# Side-chain swaps in a minibinder against a Deinococcus thioesterase

Target, a Deinococcus thioesterase: MSETSAPPAAPDRTRMPDLNWSDAHRAQLQMRYSDIDTNHHVNNGRYGEYLENARIQLMHDVGLWGEGERAVLARMEMDYVQEIRWGQALVVESLIEKIGRSSWTVMARILADGMPCAFARTVIVRVNAEHRPEPIPDGVREALRPLMVRG

Starting minibinder: MIRRRIRYRAPDFIVKGYTDDEMEAYAKELKANADGVVVLKFPDGYGVSVQFVDEVEEEDEDDQ

In silico complex, binder last:
């Protein structure tokens, strides 16, 4: 006896958290022609690099920028919502969901011409050269605080 | 609604004191052994992110 089957639901790539992005950190990105596949769309593999780009800009802007500073991505979840096409203006907006002792959780979205194209939730940990967690410096913690999501 | 998890084993890190040519050569070396490399130049150094992607199905969520 076959199971009851509904039509396969399209991945819920359009369901993003209902967040207030007005205070988000914003990173402008440059699209490279090599990012584009034969159908004039950005390869899905490039979305991660756009998020990495924005993460570096955020680190710079919050002062996590000393020689030898290290952070590792402990976990990343990404939803692909919509394709990005050549020529669209790329912006990554980032908010902070949580600030732990050595970690912070980023909720980010990629906008192409203002349209949400991907959503990511990333856990990042500050580490020393031995890859052991290090507490977030107070100045960095305070710079991250205005980026916290409400709630 | 999480479809897959990606693990990185290499850090984001800050490089100072390199010329543009030295950083380009270093980035090329990193790219030879990584799934992706991002380099951003700032007046006071470079930010580098290296990506080693392990696509792992998470078993903590009941395999449903």

Every structure and binding effect described here is computed rather than measured.

## I2Q, I6L and K16I

Q: Do these swaps reduce binding to the target?

A: Yes, predicted binding falls. Binder Ile2 and Ile6 have no steady contacts, but Lys16 lies against target Trp65, Gly66 and Glu67 and hydrogen-bonds to the Trp65 backbone. An isoleucine side chain cannot make that bond, though the mutant has no reliable pose to confirm the cause. The starting design remains the current lead.

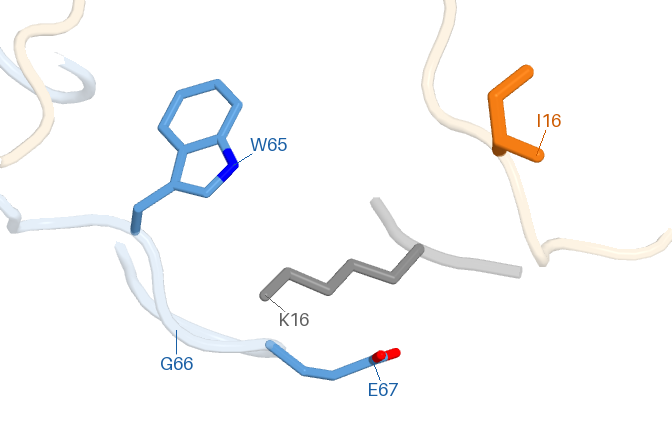
K16I overlaid on the earlier pose near target Trp65, Gly66 and Glu67, with the old side chain gray, the new orange and target residues blue. In every panel, a dashed line is a polar contact in that particular model; the text follows the consensus of the predictions, so the two can differ.

## R3P, I6V and I14F

Q: Is this a gain-of-affinity mutant?

A: No, modelled affinity drops, and the swaps are discarded. Of the three original binder residues, only Ile14 steadily engages the target, at Trp65 and the Glu69 backbone. The mutant's placement is uncertain, so contacts cannot explain the loss.

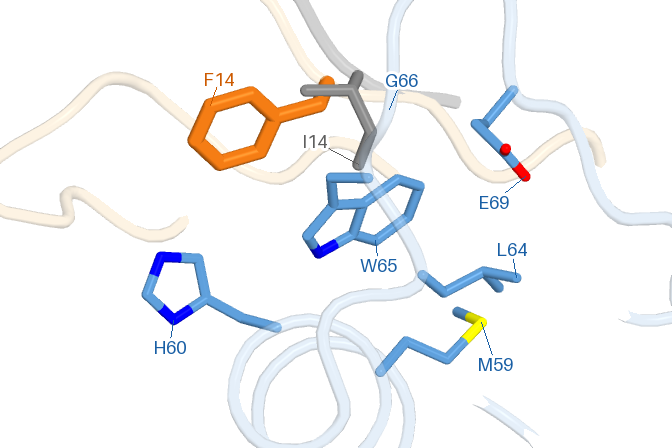
I14F beside target His60, Trp65 and Glu69.

## R5N, Y8K and L40Y

Q: Should this combination be avoided?

A: Yes, binding is expected to drop, so the current lead stands. Binder Tyr8 rests on target Leu73, and binder Leu40 on target Asn53 and Ile56. A charge at 8 or extra bulk at 40 may suit these partly nonpolar surfaces poorly, but no dependable pose emerges.

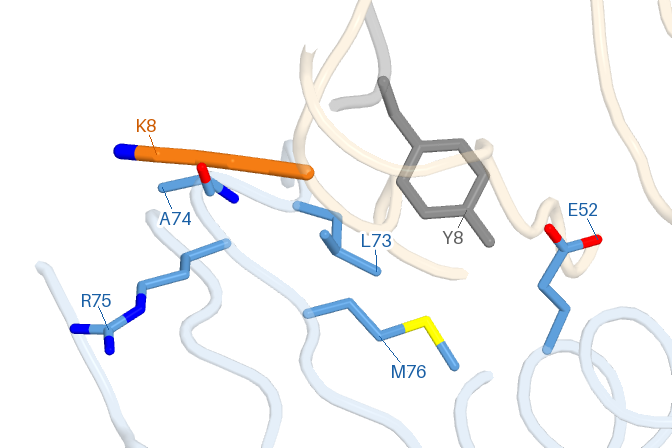
Y8K overlaid on the earlier pose near target Glu52, Leu73 and Met76.

## G47A and S49Y

Q: Would this pair hurt the binder's grip?

A: Yes, it would weaken predicted binding, and neither swap is kept. Binder Gly47 grazes target Ile56 and Trp65, while binder Ser49 sits against target Glu52 and Ile56. Enlarging both third-strand residues may crowd the target helix, although the mutant cannot be placed reliably.

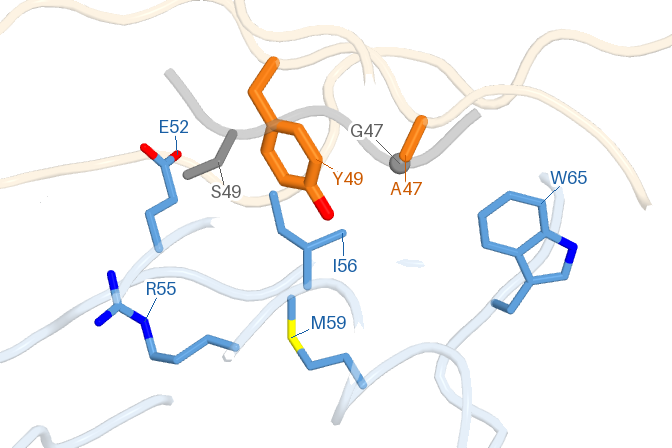
S49Y and G47A near target Glu52, Ile56 and Trp65.

## R7H, P11V and I14F

Q: How does binding shift, if at all, with this mutant?

A: It shifts sharply upward in the prediction, making this the current lead. On the binder's first strand, His7 gains target Glu77, Val11 settles on target Leu73, and Phe14 reaches target His60 as well as Trp65. The binder moves, losing Lys16's hold on target Trp65 but gaining a salt bridge from Arg5 to target Asp79.

Removing proline plausibly lets the strand pair more regularly with the target. No swap is isolated, however, and I14F also appears in an earlier, weaker mutant.

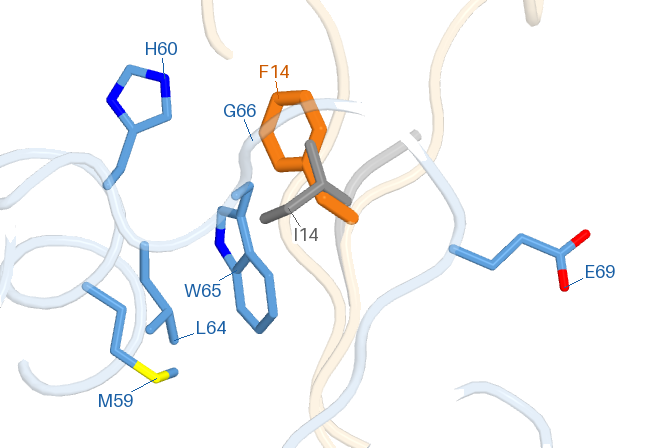
I14F among target Met59, His60 and Trp65.

## I6V and D12Q

Q: Does this pair reduce binding?

A: No, computed binding increases, and the mutant becomes the current lead. Binder Asp12 forms a salt bridge with target Arg55 but sits near the target's negative Glu52. Neutral Gln12 gives up the bridge, escapes the repulsion and touches target Ile56. Binder Val6 keeps the backbone bond to target Met78 and adds packing there. Either swap could account for the gain.

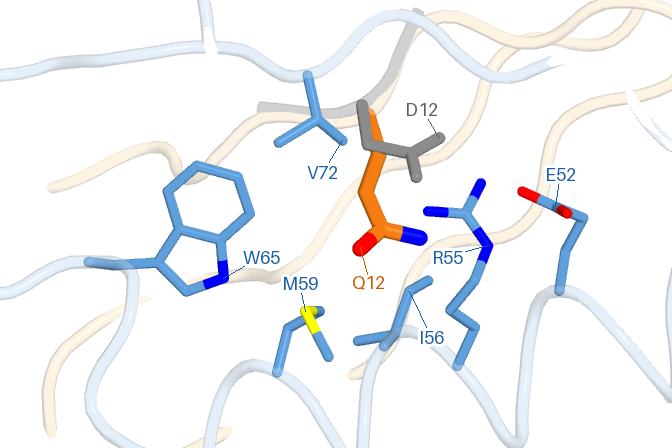
D12Q near target Glu52, Arg55 and Ile56.

## Q12V, G36S and F42S

Q: Do these swaps bring a gain in affinity?

A: No, predicted affinity falls steeply, and none is kept. Binder Gln12 touches target Ile56, Trp65 and Val72, binder Phe42 covers target Ile56 and His60, and binder Gly36 only brushes target Glu49. Losing the Phe42 ring may remove important packing, but the mutant's pose is unresolved.

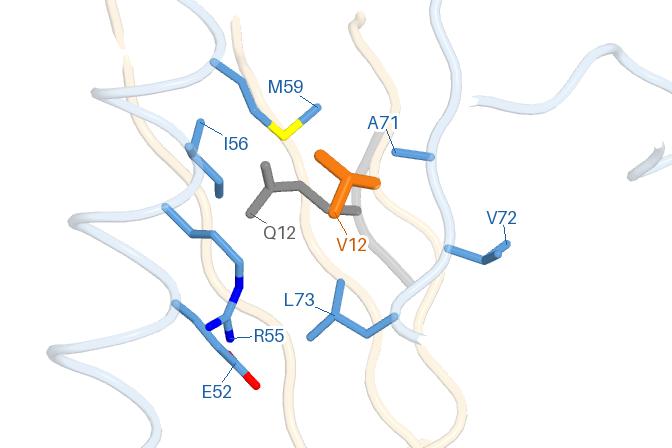
Q12V near target Arg55, Ile56 and Val72.

## R4F, F14Q and V37R

Q: Should this trio be avoided?

A: Yes, modelled binding drops greatly, leaving the current lead in place. Binder Arg4 pairs with target Tyr80, and binder Val37 hardly reaches the target. Polar glutamine may poorly replace binder Phe14 against the rings of target His60 and Trp65, though no trustworthy pose shows this.

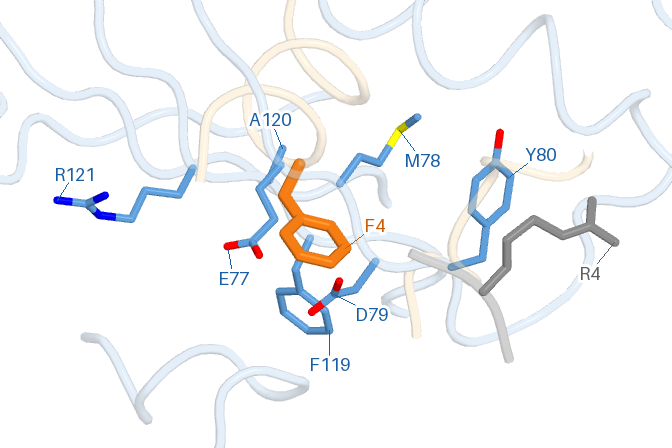
R4F overlaid on the earlier pose near target Asp79 and Tyr80.

## Y8F, D35N and F42Q

Q: Would this mutant loosen the binder's grip?

A: Yes, predicted binding would weaken severely, so it is set aside. Y8F removes the hydroxyl that bonds to target Gly48 and Glu52, and F42Q removes the ring on target Ile56 and His60. Binder Asp35 has no steady partner. With placement uncertain, either loss could matter.

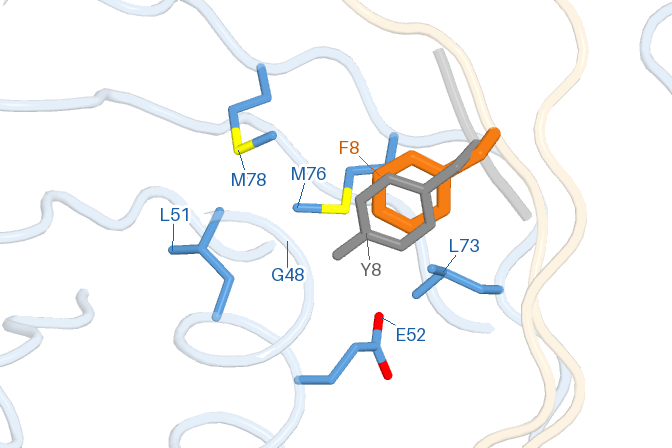
Y8F near target Gly48, Glu52 and Met76.

## A10V and Q12T

Q: Can you tell how binding shifts, if at all, with this pair?

A: It is predicted to shift downward, and the current lead stays. Binder position 10 switches its backbone bond from target Ala74 to Leu73, and position 12 from target Val72 to Ala71. The binder's Arg4 backbone bond and Arg5 salt bridge disappear. The two beta-branched side chains may push the strand into a less favorable alignment.

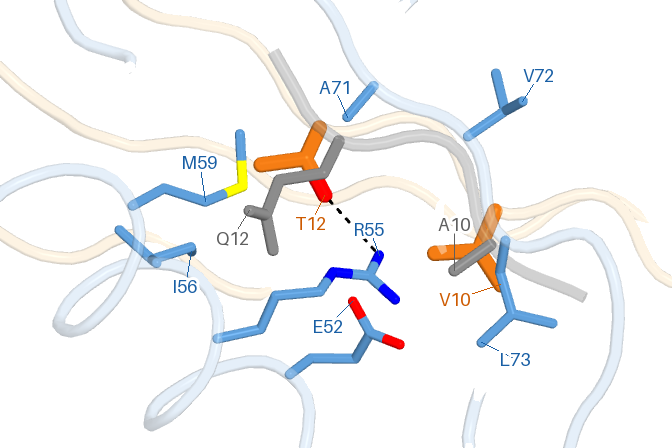
Q12T and A10V near target Arg55, Ala71 and Leu73.

## Y8M and D44Q

Q: Do these swaps reduce binding?

A: Yes, they greatly reduce computed binding and are dropped. Binder Met8 keeps the pairing with target Met76 but loses tyrosine's hydrogen bonds to target Gly48 and Glu52. In a binder loop, Gln44 merely skims target His60, to which Asp44 hydrogen-bonds. Binder Phe14 also leaves that histidine, so several losses may add up.

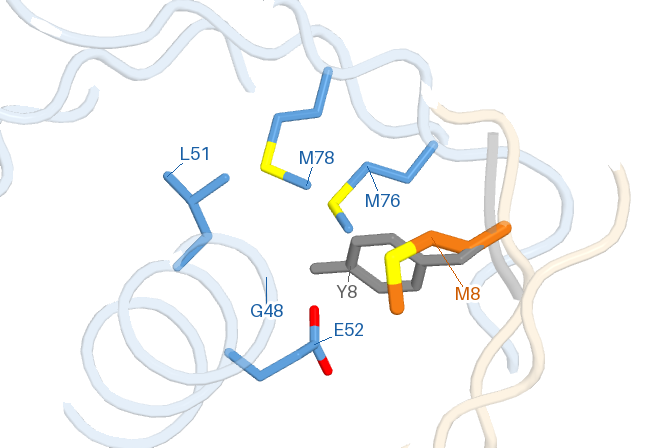
Y8M near target Gly48, Glu52 and Met76.

## R3L, Y8M and F42Q

Q: Is this a gain-of-affinity combination?

A: No, expected affinity is far lower, and the current lead holds. The swaps remove binder Arg3's charge beside target Glu83, Tyr8's hydroxyl and Phe42's ring. The mutant finds no convincing pose, and the three effects cannot be separated.

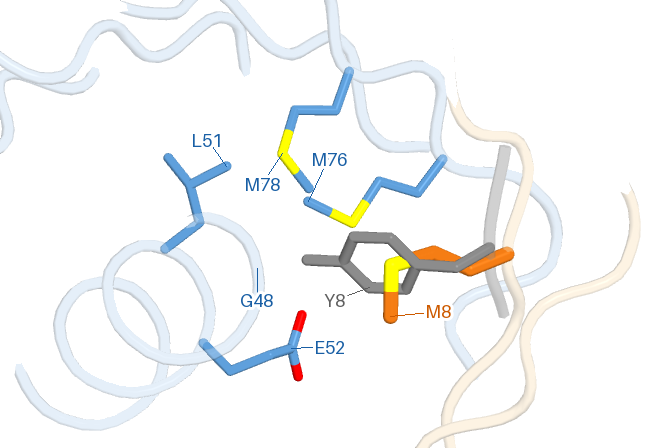
Y8M beside target Leu51, Met76 and Met78.

## R3P, Y8L and Q51F

Q: Should these swaps be avoided?

A: No, they boost predicted binding, and this mutant becomes the current lead. Binder Pro3 trades arginine's salt bridge for packing against target Asn44 and Tyr80. Binder Leu8 retains target Met76 without tyrosine's side-chain hydrogen bonds, and position 51 moves from target Glu52 to Glu49.

Elsewhere, binder Gln12 gains a hydrogen bond to target Arg55, and binder Asp54 a salt bridge to target Arg75. The gains appear to outweigh the losses, so the Tyr8 hydroxyl is dispensable in this combination.

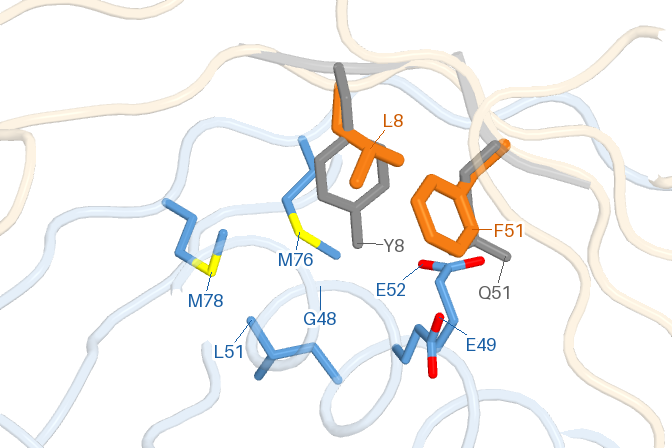
Y8L and Q51F near target Glu49, Glu52 and Met76.

## L8Y, F13H and F14L

Q: Would this trio hurt the binder's grip?

A: Yes, modelled binding would weaken, so it is not kept. Binder Tyr8 adds packing on target Gly48 and Met78 without recovering its side-chain hydrogen bonds, and position 13 still touches target Ala71. Binder Leu14 keeps target Trp65 but loses His60, suggesting that leucine is too short to span both.

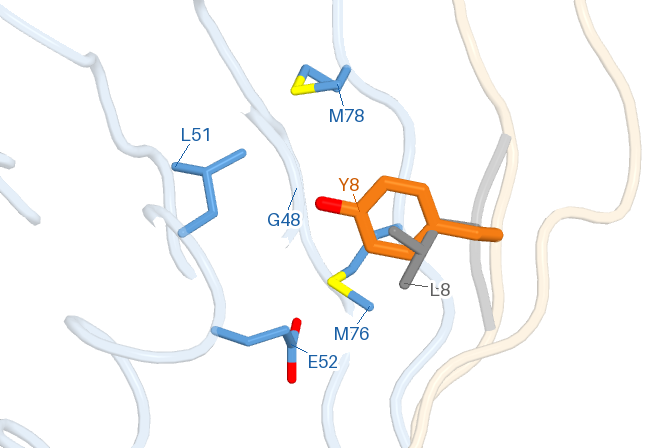
L8Y near target Gly48, Met76 and Met78.

## R5N, H7F and A10D

Q: Which way, if any, does binding shift with these swaps?

A: Computed binding shifts far downward, and the current lead remains. Binder Asn5 loses the salt bridge to target Asp79, and position 7 leaves target Glu77. Binder Asp10 pairs with target Arg55 but approaches the like-charged Glu52. The binder moves and its Ile2 and Pro3 leave target Tyr80, so the new bridge seems poor compensation.

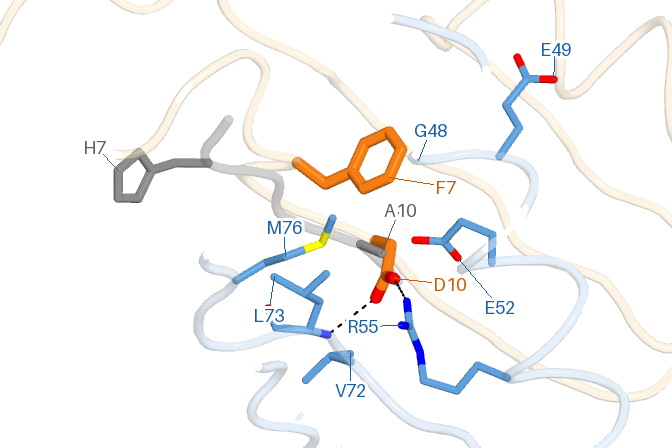
A10D and H7F near target Glu52, Arg55 and Met76.

## F14M and V38A

Q: Does this mutant bind less well?

A: Yes, predicted binding declines, and both swaps are dropped. Binder Met14 still touches target His60 and Trp65. On the binder's second strand, Val38 covers target Glu49, Asn53 and Ile56, whereas alanine meets only Glu52. Binder Leu40 also loses target Asn53, pointing to thinner helix packing as a possible cause.

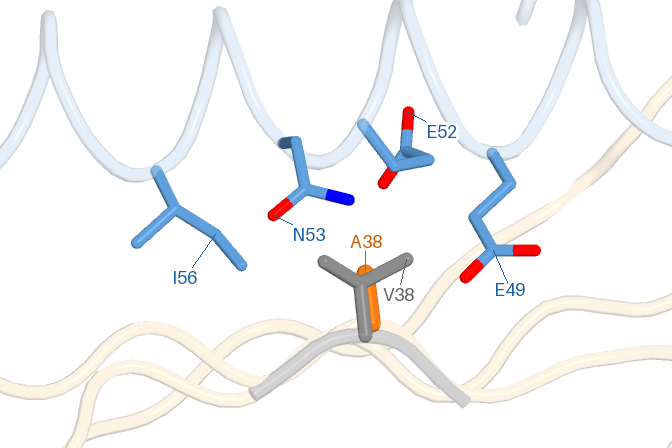
V38A beside target Glu49, Glu52, Asn53 and Ile56.

## R4L and F42V

Q: Is this pair a gain for affinity?

A: No, modelled affinity falls heavily, and the current lead is unchanged. Binder Arg4 lies against target Arg13 and bonds to the Tyr80 backbone. Valine probably cannot span target Ile56 and His60 as binder Phe42 does, but the pose is uncertain and R4L may contribute.

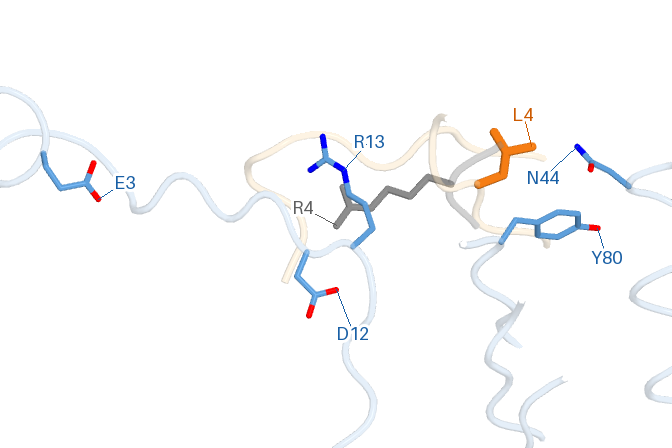
R4L near target Arg13, Asn44 and Tyr80.

## R4P, V11P and F14L

Q: Should this mutant be avoided?

A: Yes, expected binding drops sharply, and it is rejected. Binder Arg4 pairs with target Tyr80, and binder Val11 rests on target Leu73. Proline lacks a backbone NH and may distort the strand at both sites, while F14L removes the ring beside target His60 and Trp65. No reliable pose confirms either explanation.

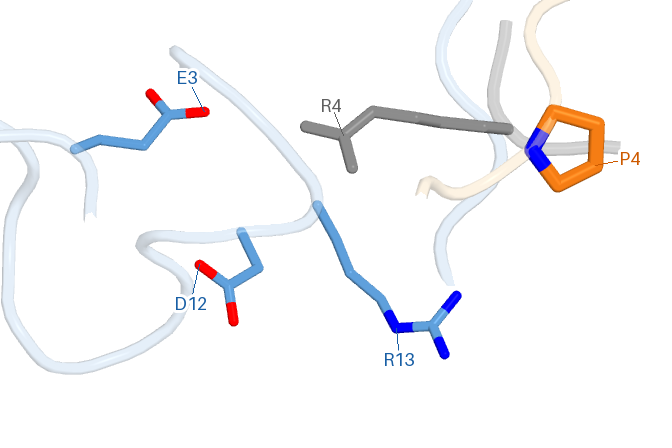
R4P overlaid on the earlier pose near target Glu3, Asp12 and Arg13.

## R3P, I6V, R7H, Y8L, P11V, D12Q, I14F and Q51F together

The best design overall carries these swaps. It is predicted to bind far better than the start, with a confidently modelled interface.

Its sequence: MIPRRVHLRAVQFFVKGYTDDEMEAYAKELKANADGVVVLKFPDGYGVSVFFVDEVEEEDEDDQ

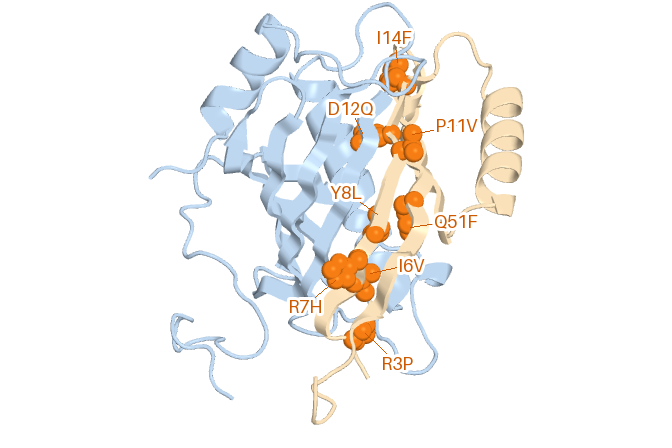
The whole final complex, with the target pale blue, the binder pale orange and side chains that differ from the start as orange spheres.

The predictions favor a first binder strand that extends the target's sheet, with binder positions 4, 6, 8, 10 and 12 making backbone bonds to target Tyr80, Met78, Met76, Ala74 and Val72. Along it, they favor modest nonpolar side chains at 6, 8, 10 and 11, arginine at 5 facing target Asp79, and neutral glutamine at 12 near target Glu52 and Arg55. Proline fits at loop position 3, against target Tyr80.

They also favor covering the target helix from Glu49 to His60 with the binder's hydrophobic Val38, Leu40, Phe42 and Phe51. Binder Phe14 spans target His60 and Trp65, while binder Asp44 and the small Ser49 supply hydrogen bonds.

Because the swaps come in groups, preferences at single positions remain inferences. With that caution, the predictions argue against proline within the first strand, aspartate near target Glu52, bulk at binder position 49, shrinking binder Val38, and removing the rings of binder Phe14 or Phe42.